Q: A tyrosine sits beside a phenylalanine on a helix of the target, a chemotaxis protein from Leptospira, or possibly one domain of it. The binder is a 90-residue minibinder.

The target sequence is: MTSKNPIDTVKLLDDIKKTATQVLKKDVSTYSGFSEKQLKDIAKQAAELQAGIIKGEVSKESEEYFSQGIKDMTVNFANTLEGLALVTVEKLWNAIVDVVWEAVEKGIGASLPKPK

The starting binder is: MKKKKLKLKTSKEIYEVLEEQAKLLQAQYGEEFGKALIRNLKNTIFLNSKGYPFYISEKSVKIELKILKEFKKKNPKIDISKIEKLYKEL

Structure prediction before any mutation:
């Protein structure tokens, strides 16, 4: 059965950029260390988690793996941006995780625990 | 959160080994798991090649090693030692 709201990775990437820009009060793409590849990978991982849940192929252990992996990638993205205070880095990756989780949850029609 | 500077050398050979080993795991854990495994490790190698510190949580490492251990138990004749080595170096 297909998702009612499948993740569009191009749109999710754009949403992540917008959210990051809102947190930073500056276009995220202008920061030294910015990598669009990292954001594309985050969006693809989110799409694959969503697809796997819909197919019924994601066990509880695999779900935890996907969740922690998406958080790890997001923290890495935030840490590669130069010139951010640690509190801003933390705000940034939390905001990105929120956007990503919203997109996954819309496609599965259910709440999904965020990585702790 | 655990921060690590990865000492792995990025190479075409390492990527080919990773993709080969991930295919073995897909038979048991599904295609989406295999893709995520490959993507996570390629992202880690990419960051290392750029000289950036990288982060991987202890929870992620524990989950991955547990999955590999269970796979070996069910598939004792299938050699996944190369991917095990990569995870243990994380």
């Amino acid at each position: 059965m297909t998702s009612k709201n499948p993740i569009d990775t191009v749109k999710l990437l754009d949403d992540i950029k917008k959210t990051a820009t809102q947190v930073l009060k500056k276009d995220v793409s202008t920061y030294s260390g910015f990598s669009e590849k990292q954001l594309k990978d985050i969006a693809k991982q989110a799409a694959e988690l969503q697809a796997g849940i819909i197919k019924g192929e994601v066990s509880k252990e695999s779900e935890e793996y996907f969740s922690q992996g998406i958080k790890d990638m997001t923290v890495n993205f935030a840490n590669t941006l130069e010139g951010l205070a640690l509190v801003t880095v933390e705000k940034l990756w939390n905001a990105i995780v929120d956007v990503v989780w919203e997109a996954v949850e819309k496609g599965i029609g259910a709440s999904l625990p965020k990585p702790k | 959160m655990k921060k690590k500077k990865l000492k792995l050398k990025t190479s075409k050979e390492i990527y080919e080994v990773l993709e080969e080993q991930a295919k073995l795991l897909q038979a048991q854990y599904g295609e989406e798991f295999g893709k995520a495994l490959i993507r996570n490790l390629k992202n880690t190698i990419f960051l290392n090649s750029k000289g950036y510190p990288f982060y991987i949580s202890e929870k992620s490492v524990k989950i991955e090693l547990k999955i590999l251990k269970e796979f070996k138990k069910k598939n004792p004749k299938i050699d996944i030692s190369k991917i095990e080595k990569l995870y243990k170096e994380l």

What kind of evidence is there?

A: Every structure and binding effect here is a computed estimate that would need experiments to confirm it. Each design is compared with the running best, initially the starting binder, whose placement on the target is uncertain.

Q: Does A36Y improve predicted binding?

A: No, it is a predicted regression. The change replaces a tiny side chain in the binder's second helix with a large aromatic one. Neither version docks convincingly, so no contact can be blamed.

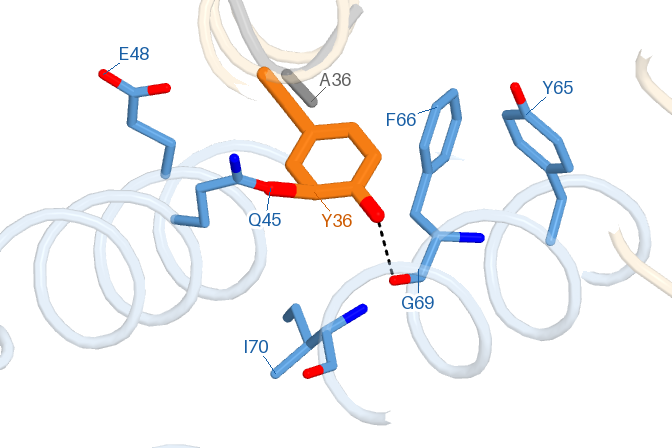
A36Y is shown near target Gln45, Tyr65 and Phe66, with the old side chain gray, the new one orange and the target's residues blue. Only one of the repeated predictions is pictured each time, with dashes for its possible hydrogen bonds; the description keeps to bonds found in a majority of the models.

Q: With E32D, would the modelled complex be more or less stable?

A: About equally stable. Aspartate shortens this side chain near the start of the second helix but keeps its negative charge. Placement stays uncertain, and the change is dropped.

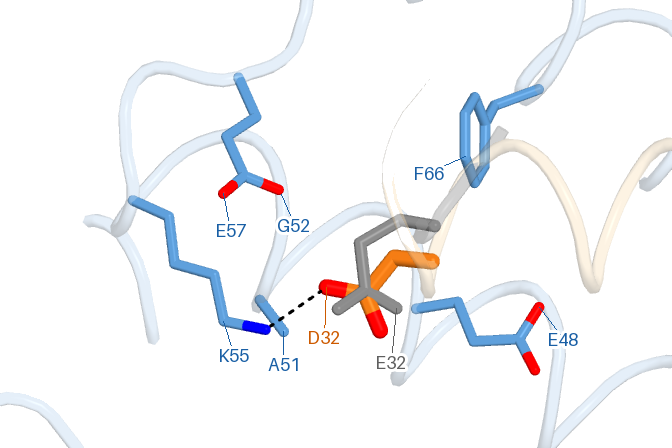
E32D is shown with target Glu48, Lys55 and Glu57.

Q: Would N40Y with Y55F hurt the binder's grip?

A: Yes, the pair is predicted to weaken it. One adds a ring to the second helix, and the other removes a hydroxyl from the second strand. Their effects cannot be separated, and there are no dependable contacts to consult.

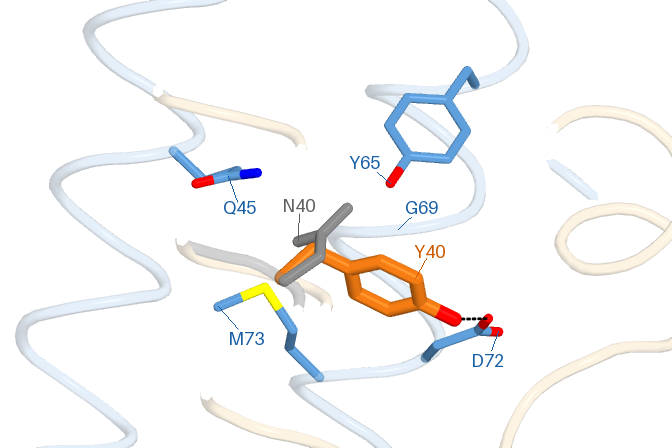
N40Y is shown with target Gln45, Tyr65 and Met73.

Q: Would a design with A36N and L47F bind less well than the running best?

A: Yes, less well in the prediction. Both enlarge side chains on the second helix, one polar and one hydrophobic. The binder still finds no clear position, and either could be responsible.

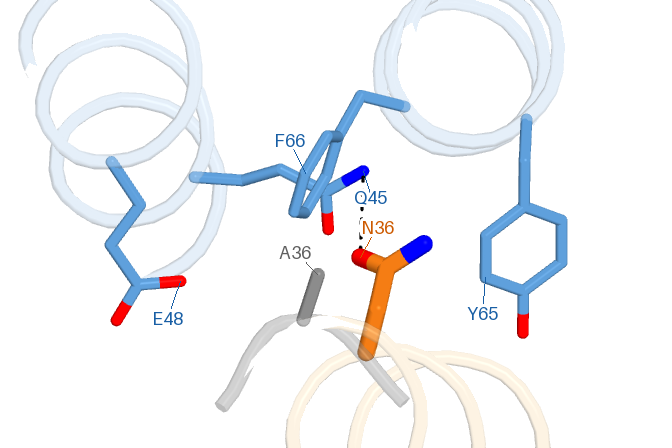
A36N is shown with target Gln45, Glu48, Tyr65 and Phe66.

Q: Tell me whether R39K with F46L leaves predicted binding better or worse.

A: Worse. On the second helix, lysine keeps the positive charge, while leucine keeps a hydrophobic side chain without the ring. The docking is too uncertain to show what is lost.

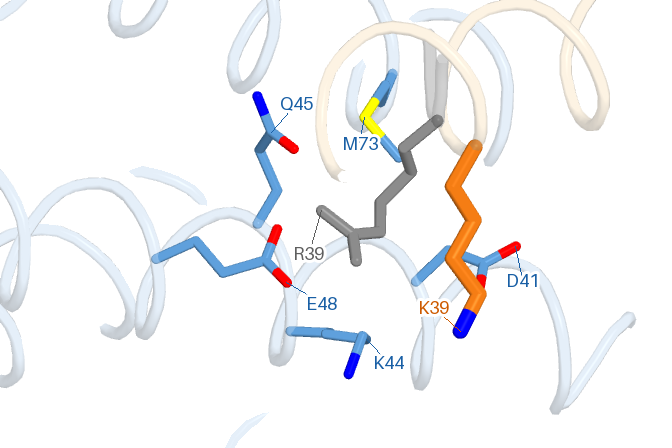
R39K, from the paired change, is shown with target Asp41, Gln45 and Glu48.

Q: State whether R39K alone is favourable or unfavourable.

A: Unfavourable, as computed, even with binder Phe46 intact. Positive charge alone apparently cannot replace arginine, whose flat guanidinium group offers more ways to hydrogen-bond. No reliable structure backs that inference here.

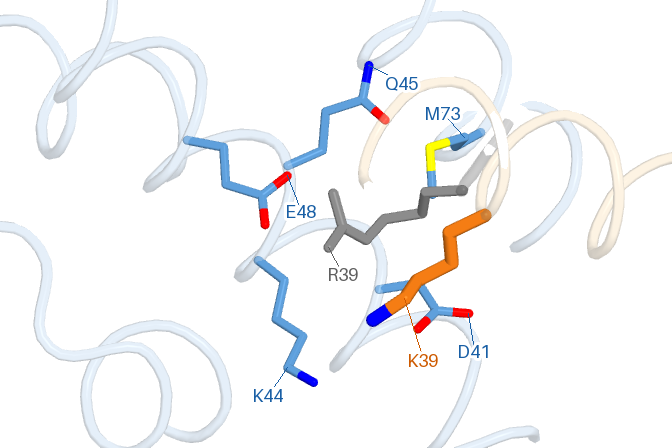
R39K on its own is shown with target Asp41, Lys44, Gln45 and Glu48.

Q: Do Y55D and S57N together represent an improvement?

A: No, predicted binding declines. Aspartate and asparagine are generally poor strand formers, and both land in the binder's second strand. That might matter, though the unsettled placement leaves the cause open.

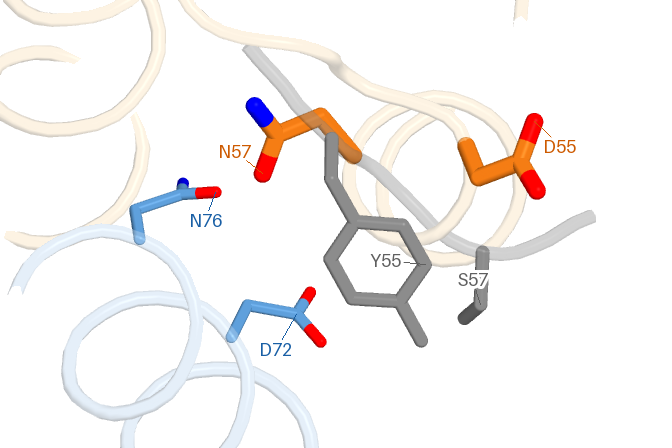
Y55D and S57N are shown with target Asp72 and Asn76, with the old binder laid onto the new pose.

Q: If R39Y goes in, is the complex more or less stable?

A: Less stable, by the prediction. A rigid, neutral ring replaces a flexible, charged side chain on the second helix. Neither has a trustworthy set of contacts.

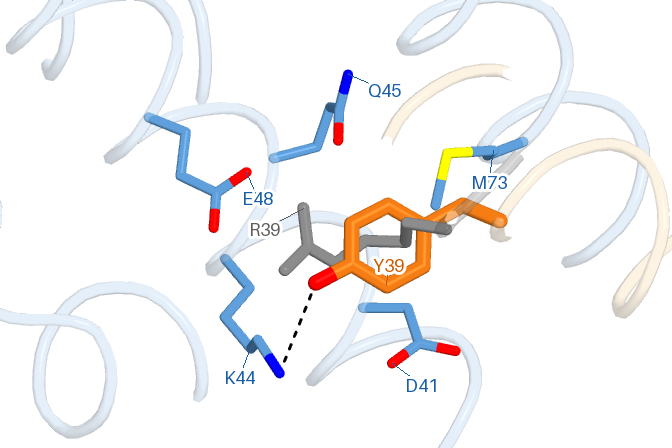
R39Y is shown with target Asp41, Gln45, Glu48 and Met73.

Q: Would L47T hurt the grip?

A: Yes, it is expected to weaken binding. Threonine offers less hydrophobic surface than leucine and suits a helix less well. Either could matter late in the second helix, but the binder's location remains unresolved.

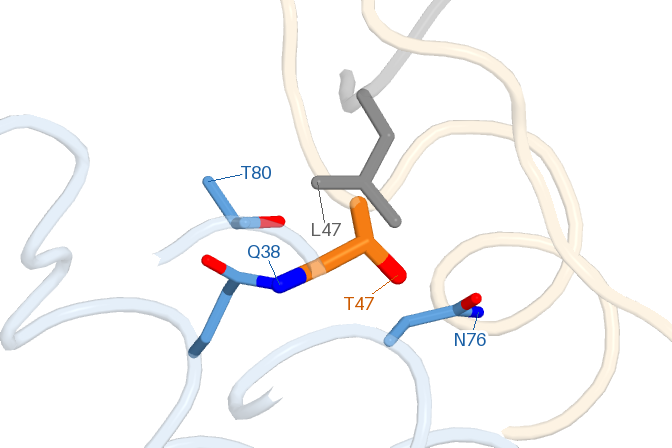
L47T is shown with target Gln38, Asn76 and Thr80.

Q: Would the R39Q variant bind less well?

A: Yes, predicted binding falls. Glutamine can hydrogen-bond but lacks arginine's charge and reach. Again there is no settled interface to explain the result.

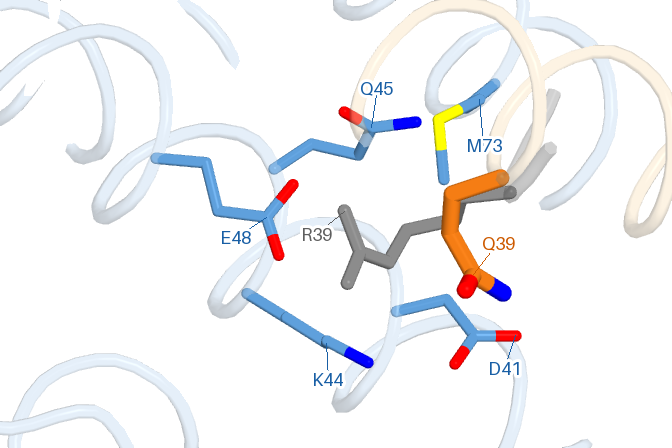
R39Q is shown with target Asp41, Lys44, Gln45 and Glu48.

Q: Does R39H leave binding better or worse?

A: Worse, as modelled, and still without a clear docking position. Histidine is shorter and mostly neutral. Since lysine, tyrosine and glutamine also fall short, binder position 39 may need arginine's combination of length, charge and hydrogen bonding.

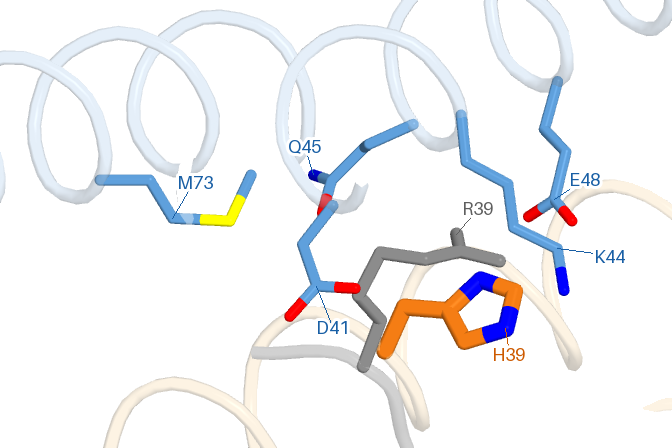
R39H is shown with target Asp41, Gln45 and Glu48.

Q: Is Y29M with Y52F favourable or unfavourable?

A: The prediction is unfavourable. The binder loses a ring in its first helix and a hydroxyl in the loop after its second. No firm contacts explain this, and the starting binder remains the running best.

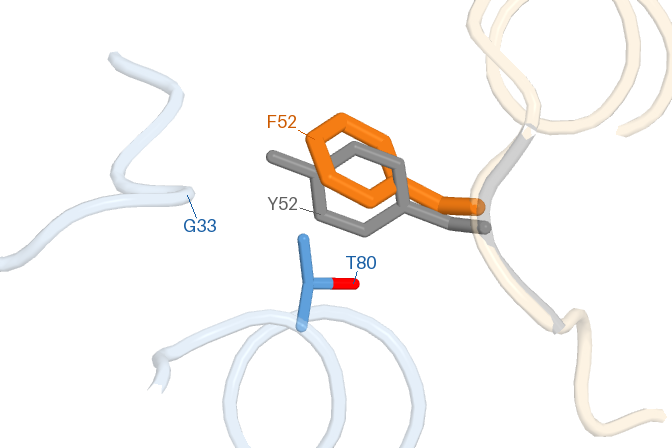
Y52F is shown with target Gly33 and Thr80.

Q: Does a design with K3F and E64T improve binding?

A: Yes, it is a predicted improvement, and the binder now has a credible position. Phe3, in its first strand, rests against target Val75, while Thr64, in its third helix, only grazes target Tyr65. A ring plausibly suits that hydrophobic valine better than lysine does, but neither change is tested alone. Both carry forward.

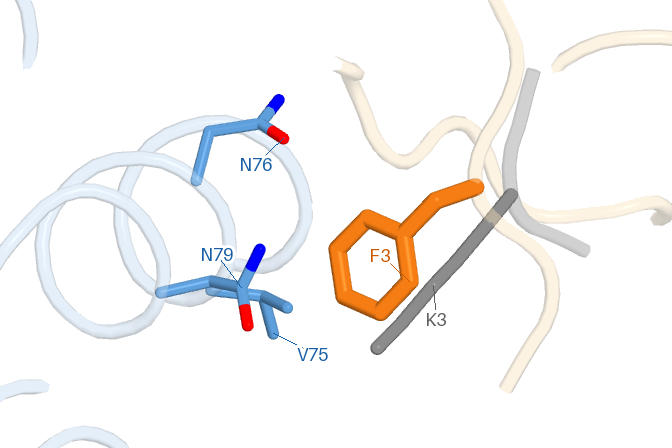
K3F is shown with target Val75, Asn76 and Asn79.

Q: Would adding E32K make the complex more or less stable?

A: About equally stable in the model. Binder Glu32 lies against target Glu48 and forms a salt bridge with target Lys55, but is also close to the like-charged target Glu57. Lysine gives up those contacts and sits near Lys55 instead, apparently trading one repulsion for another. The running best stands.

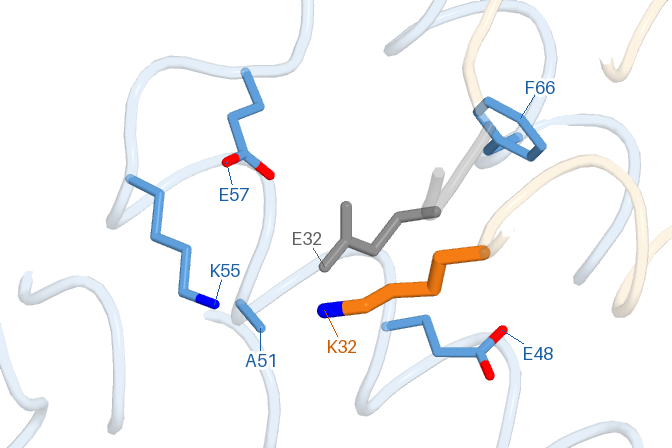
E32K is shown with target Glu48, Lys55 and Glu57.

Q: Would E32N hurt the binder's grip?

A: No, it is predicted to improve it greatly. The salt bridge and the nearby repulsion both go, and Asn32 hydrogen-bonds to the backbone of target Glu57 and touches target Phe66. With aspartate and lysine each making little difference, this patch of mixed charges seems to prefer a neutral polar group.

The surrounding contacts shift too. Binder Ala36 meets target Tyr65, binder Arg39 hydrogen-bonds to target Gln45, and binder Phe46 reaches target Ser35. Binder Phe33, Lys35 and Leu37 lose touch with target Phe66, Glu48 and Tyr65, respectively. This design becomes the running best.

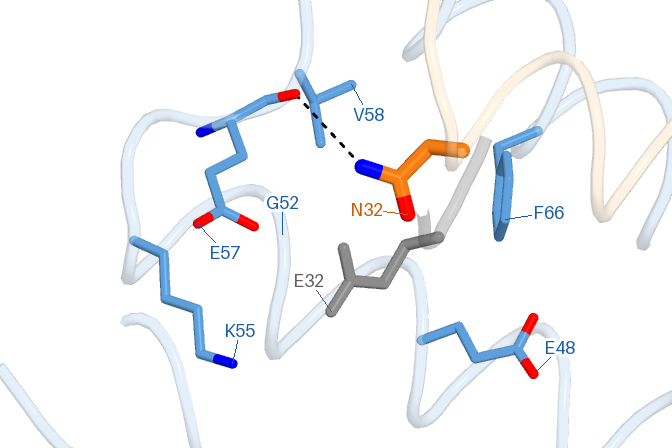
E32N is shown with target Glu48, Lys55, Glu57 and Phe66.

Q: Would F33Y bind less well than the running best?

A: Yes, less well, as computed. Binder Phe33, on the second helix, leans on target Tyr65. Tyrosine keeps that contact and adds target Ser62, while binder Lys35 regains target Glu48, so the contacts do not explain the decline. Perhaps the hydroxyl is costly to bury. Phe33 stays.

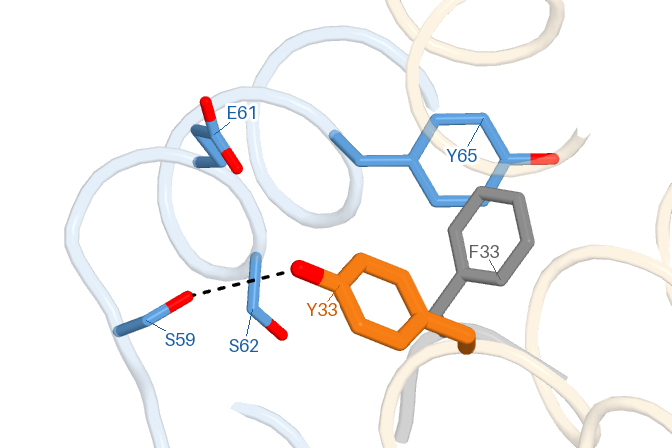
F33Y is shown with target Ser62 and Tyr65.

Q: Tell me whether F54Y with Y55L leaves binding better or worse.

A: Better, in the prediction. Both sit in the binder's second strand. Tyr54 keeps phenylalanine's contacts with target Asp72 and Asn76 but loses Met73. Leu55 preserves the backbone hydrogen bond to target Asn76 and adds packing against Asn79.

Elsewhere, binder Leu37 and Ile67 settle against target Tyr65, and binder Asn32 touches target Glu48. Binder Asn43 loses a hydrogen bond to target Asp41, and binder Ser57 leaves target Gln68. Fuller packing around Tyr65 may help, but the credit belongs to the pair, and both are kept.

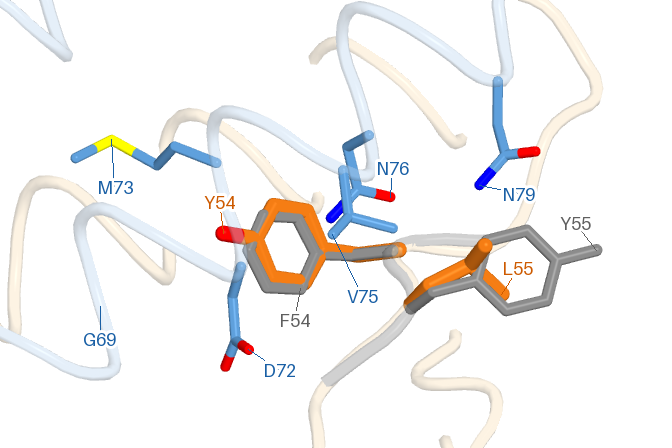
F54Y and Y55L are shown with target Asp72, Met73, Asn76 and Asn79.

Q: State whether A36T is favourable or unfavourable.

A: Unfavourable for predicted binding. Like alanine, threonine touches target Tyr65 and Phe66. However, binder Leu37 loses its packing on Tyr65, binder Asn40 loses its hydrogen bond to that tyrosine, and binder Asn32 leaves target Glu48. Extra bulk may push the helix away, which would also fit the earlier designs with tyrosine or asparagine here. Ala36 stays.

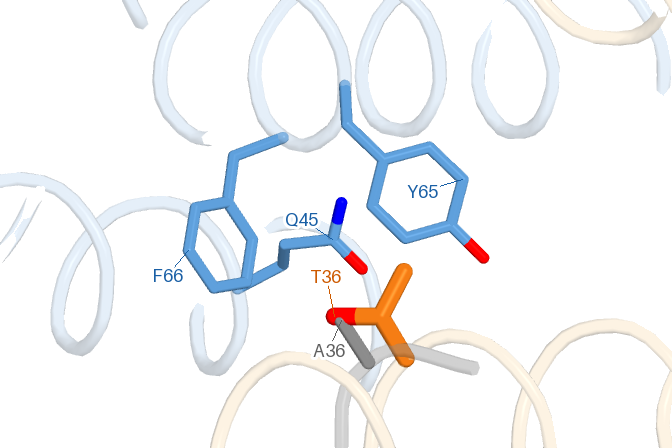
A36T is shown with target Gln45, Tyr65 and Phe66.

Q: Does N43F represent an improvement?

A: Yes, predicted binding improves. Binder Asn43, on the second helix, hydrogen-bonds to target Lys37. Phenylalanine gives up that bond and nestles among target Gln38, Asp41, Met73 and Asn76. Covering the methionine and the carbon portions of its polar neighbours probably outweighs the loss.

Binder Glu31 also gains a salt bridge with target Lys55. Binder Asn32 hydrogen-bonds to target Glu48 and touches Ala51, while leaving Phe66. Binder Arg39 parts from target Met73, and binder Asn40 loses its bond to target Tyr65. The change is kept.

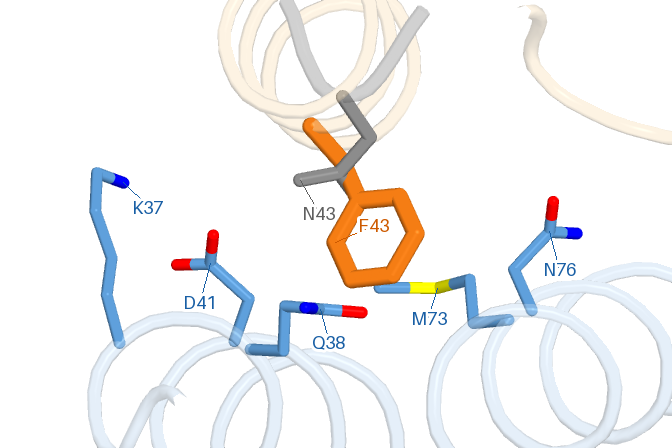
N43F is shown with target Gln38, Asp41, Met73 and Asn76.

Q: Which design is best overall?

A: The one combining K3F, E32N, N43F, F54Y, Y55L and E64T. It is predicted to bind far better than the start, with a confidently modelled interface.

Its sequence is: MKFKKLKLKTSKEIYEVLEEQAKLLQAQYGENFGKALIRNLKFTIFLNSKGYPYLISEKSVKITLKILKEFKKKNPKIDISKIEKLYKEL

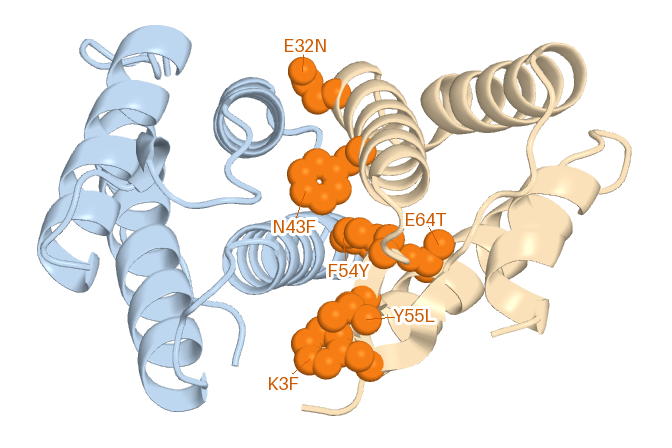
The final complex is shown with the target pale blue, the binder pale orange and the side chains that differ from the start as orange spheres.

Q: What does this target want from a binder?

A: The predictions favor a helix carrying a specific mix of side chains. Binder position 32 suits a neutral amide, which in the final model hydrogen-bonds to target Glu48 and Lys55. Against target Tyr65 and Phe66, the favored arrangement is phenylalanine at 33 and a small alanine at 36, with binder Leu37, Ile63 and Ile67 also covering the tyrosine. Binder Arg39 hydrogen-bonds to target Gln45 and forms a salt bridge with Glu48. Position 43 suits a hydrophobic ring beside target Met73.

Outside that helix, binder Phe3 covers target Val75, and Tyr54 and Leu55 lie against target Asn76, though all three have support only from paired changes. The backbones of binder Leu55 and Ser57 hydrogen-bond to target Asn76 and Asp72, respectively.

The predictions argue against a charge at binder position 32, a hydroxyl on the ring at 33 and extra bulk at 36. They also disfavor replacing Arg39 or putting threonine at 47, with more doubt, because those comparisons lack a reliable placement on the target.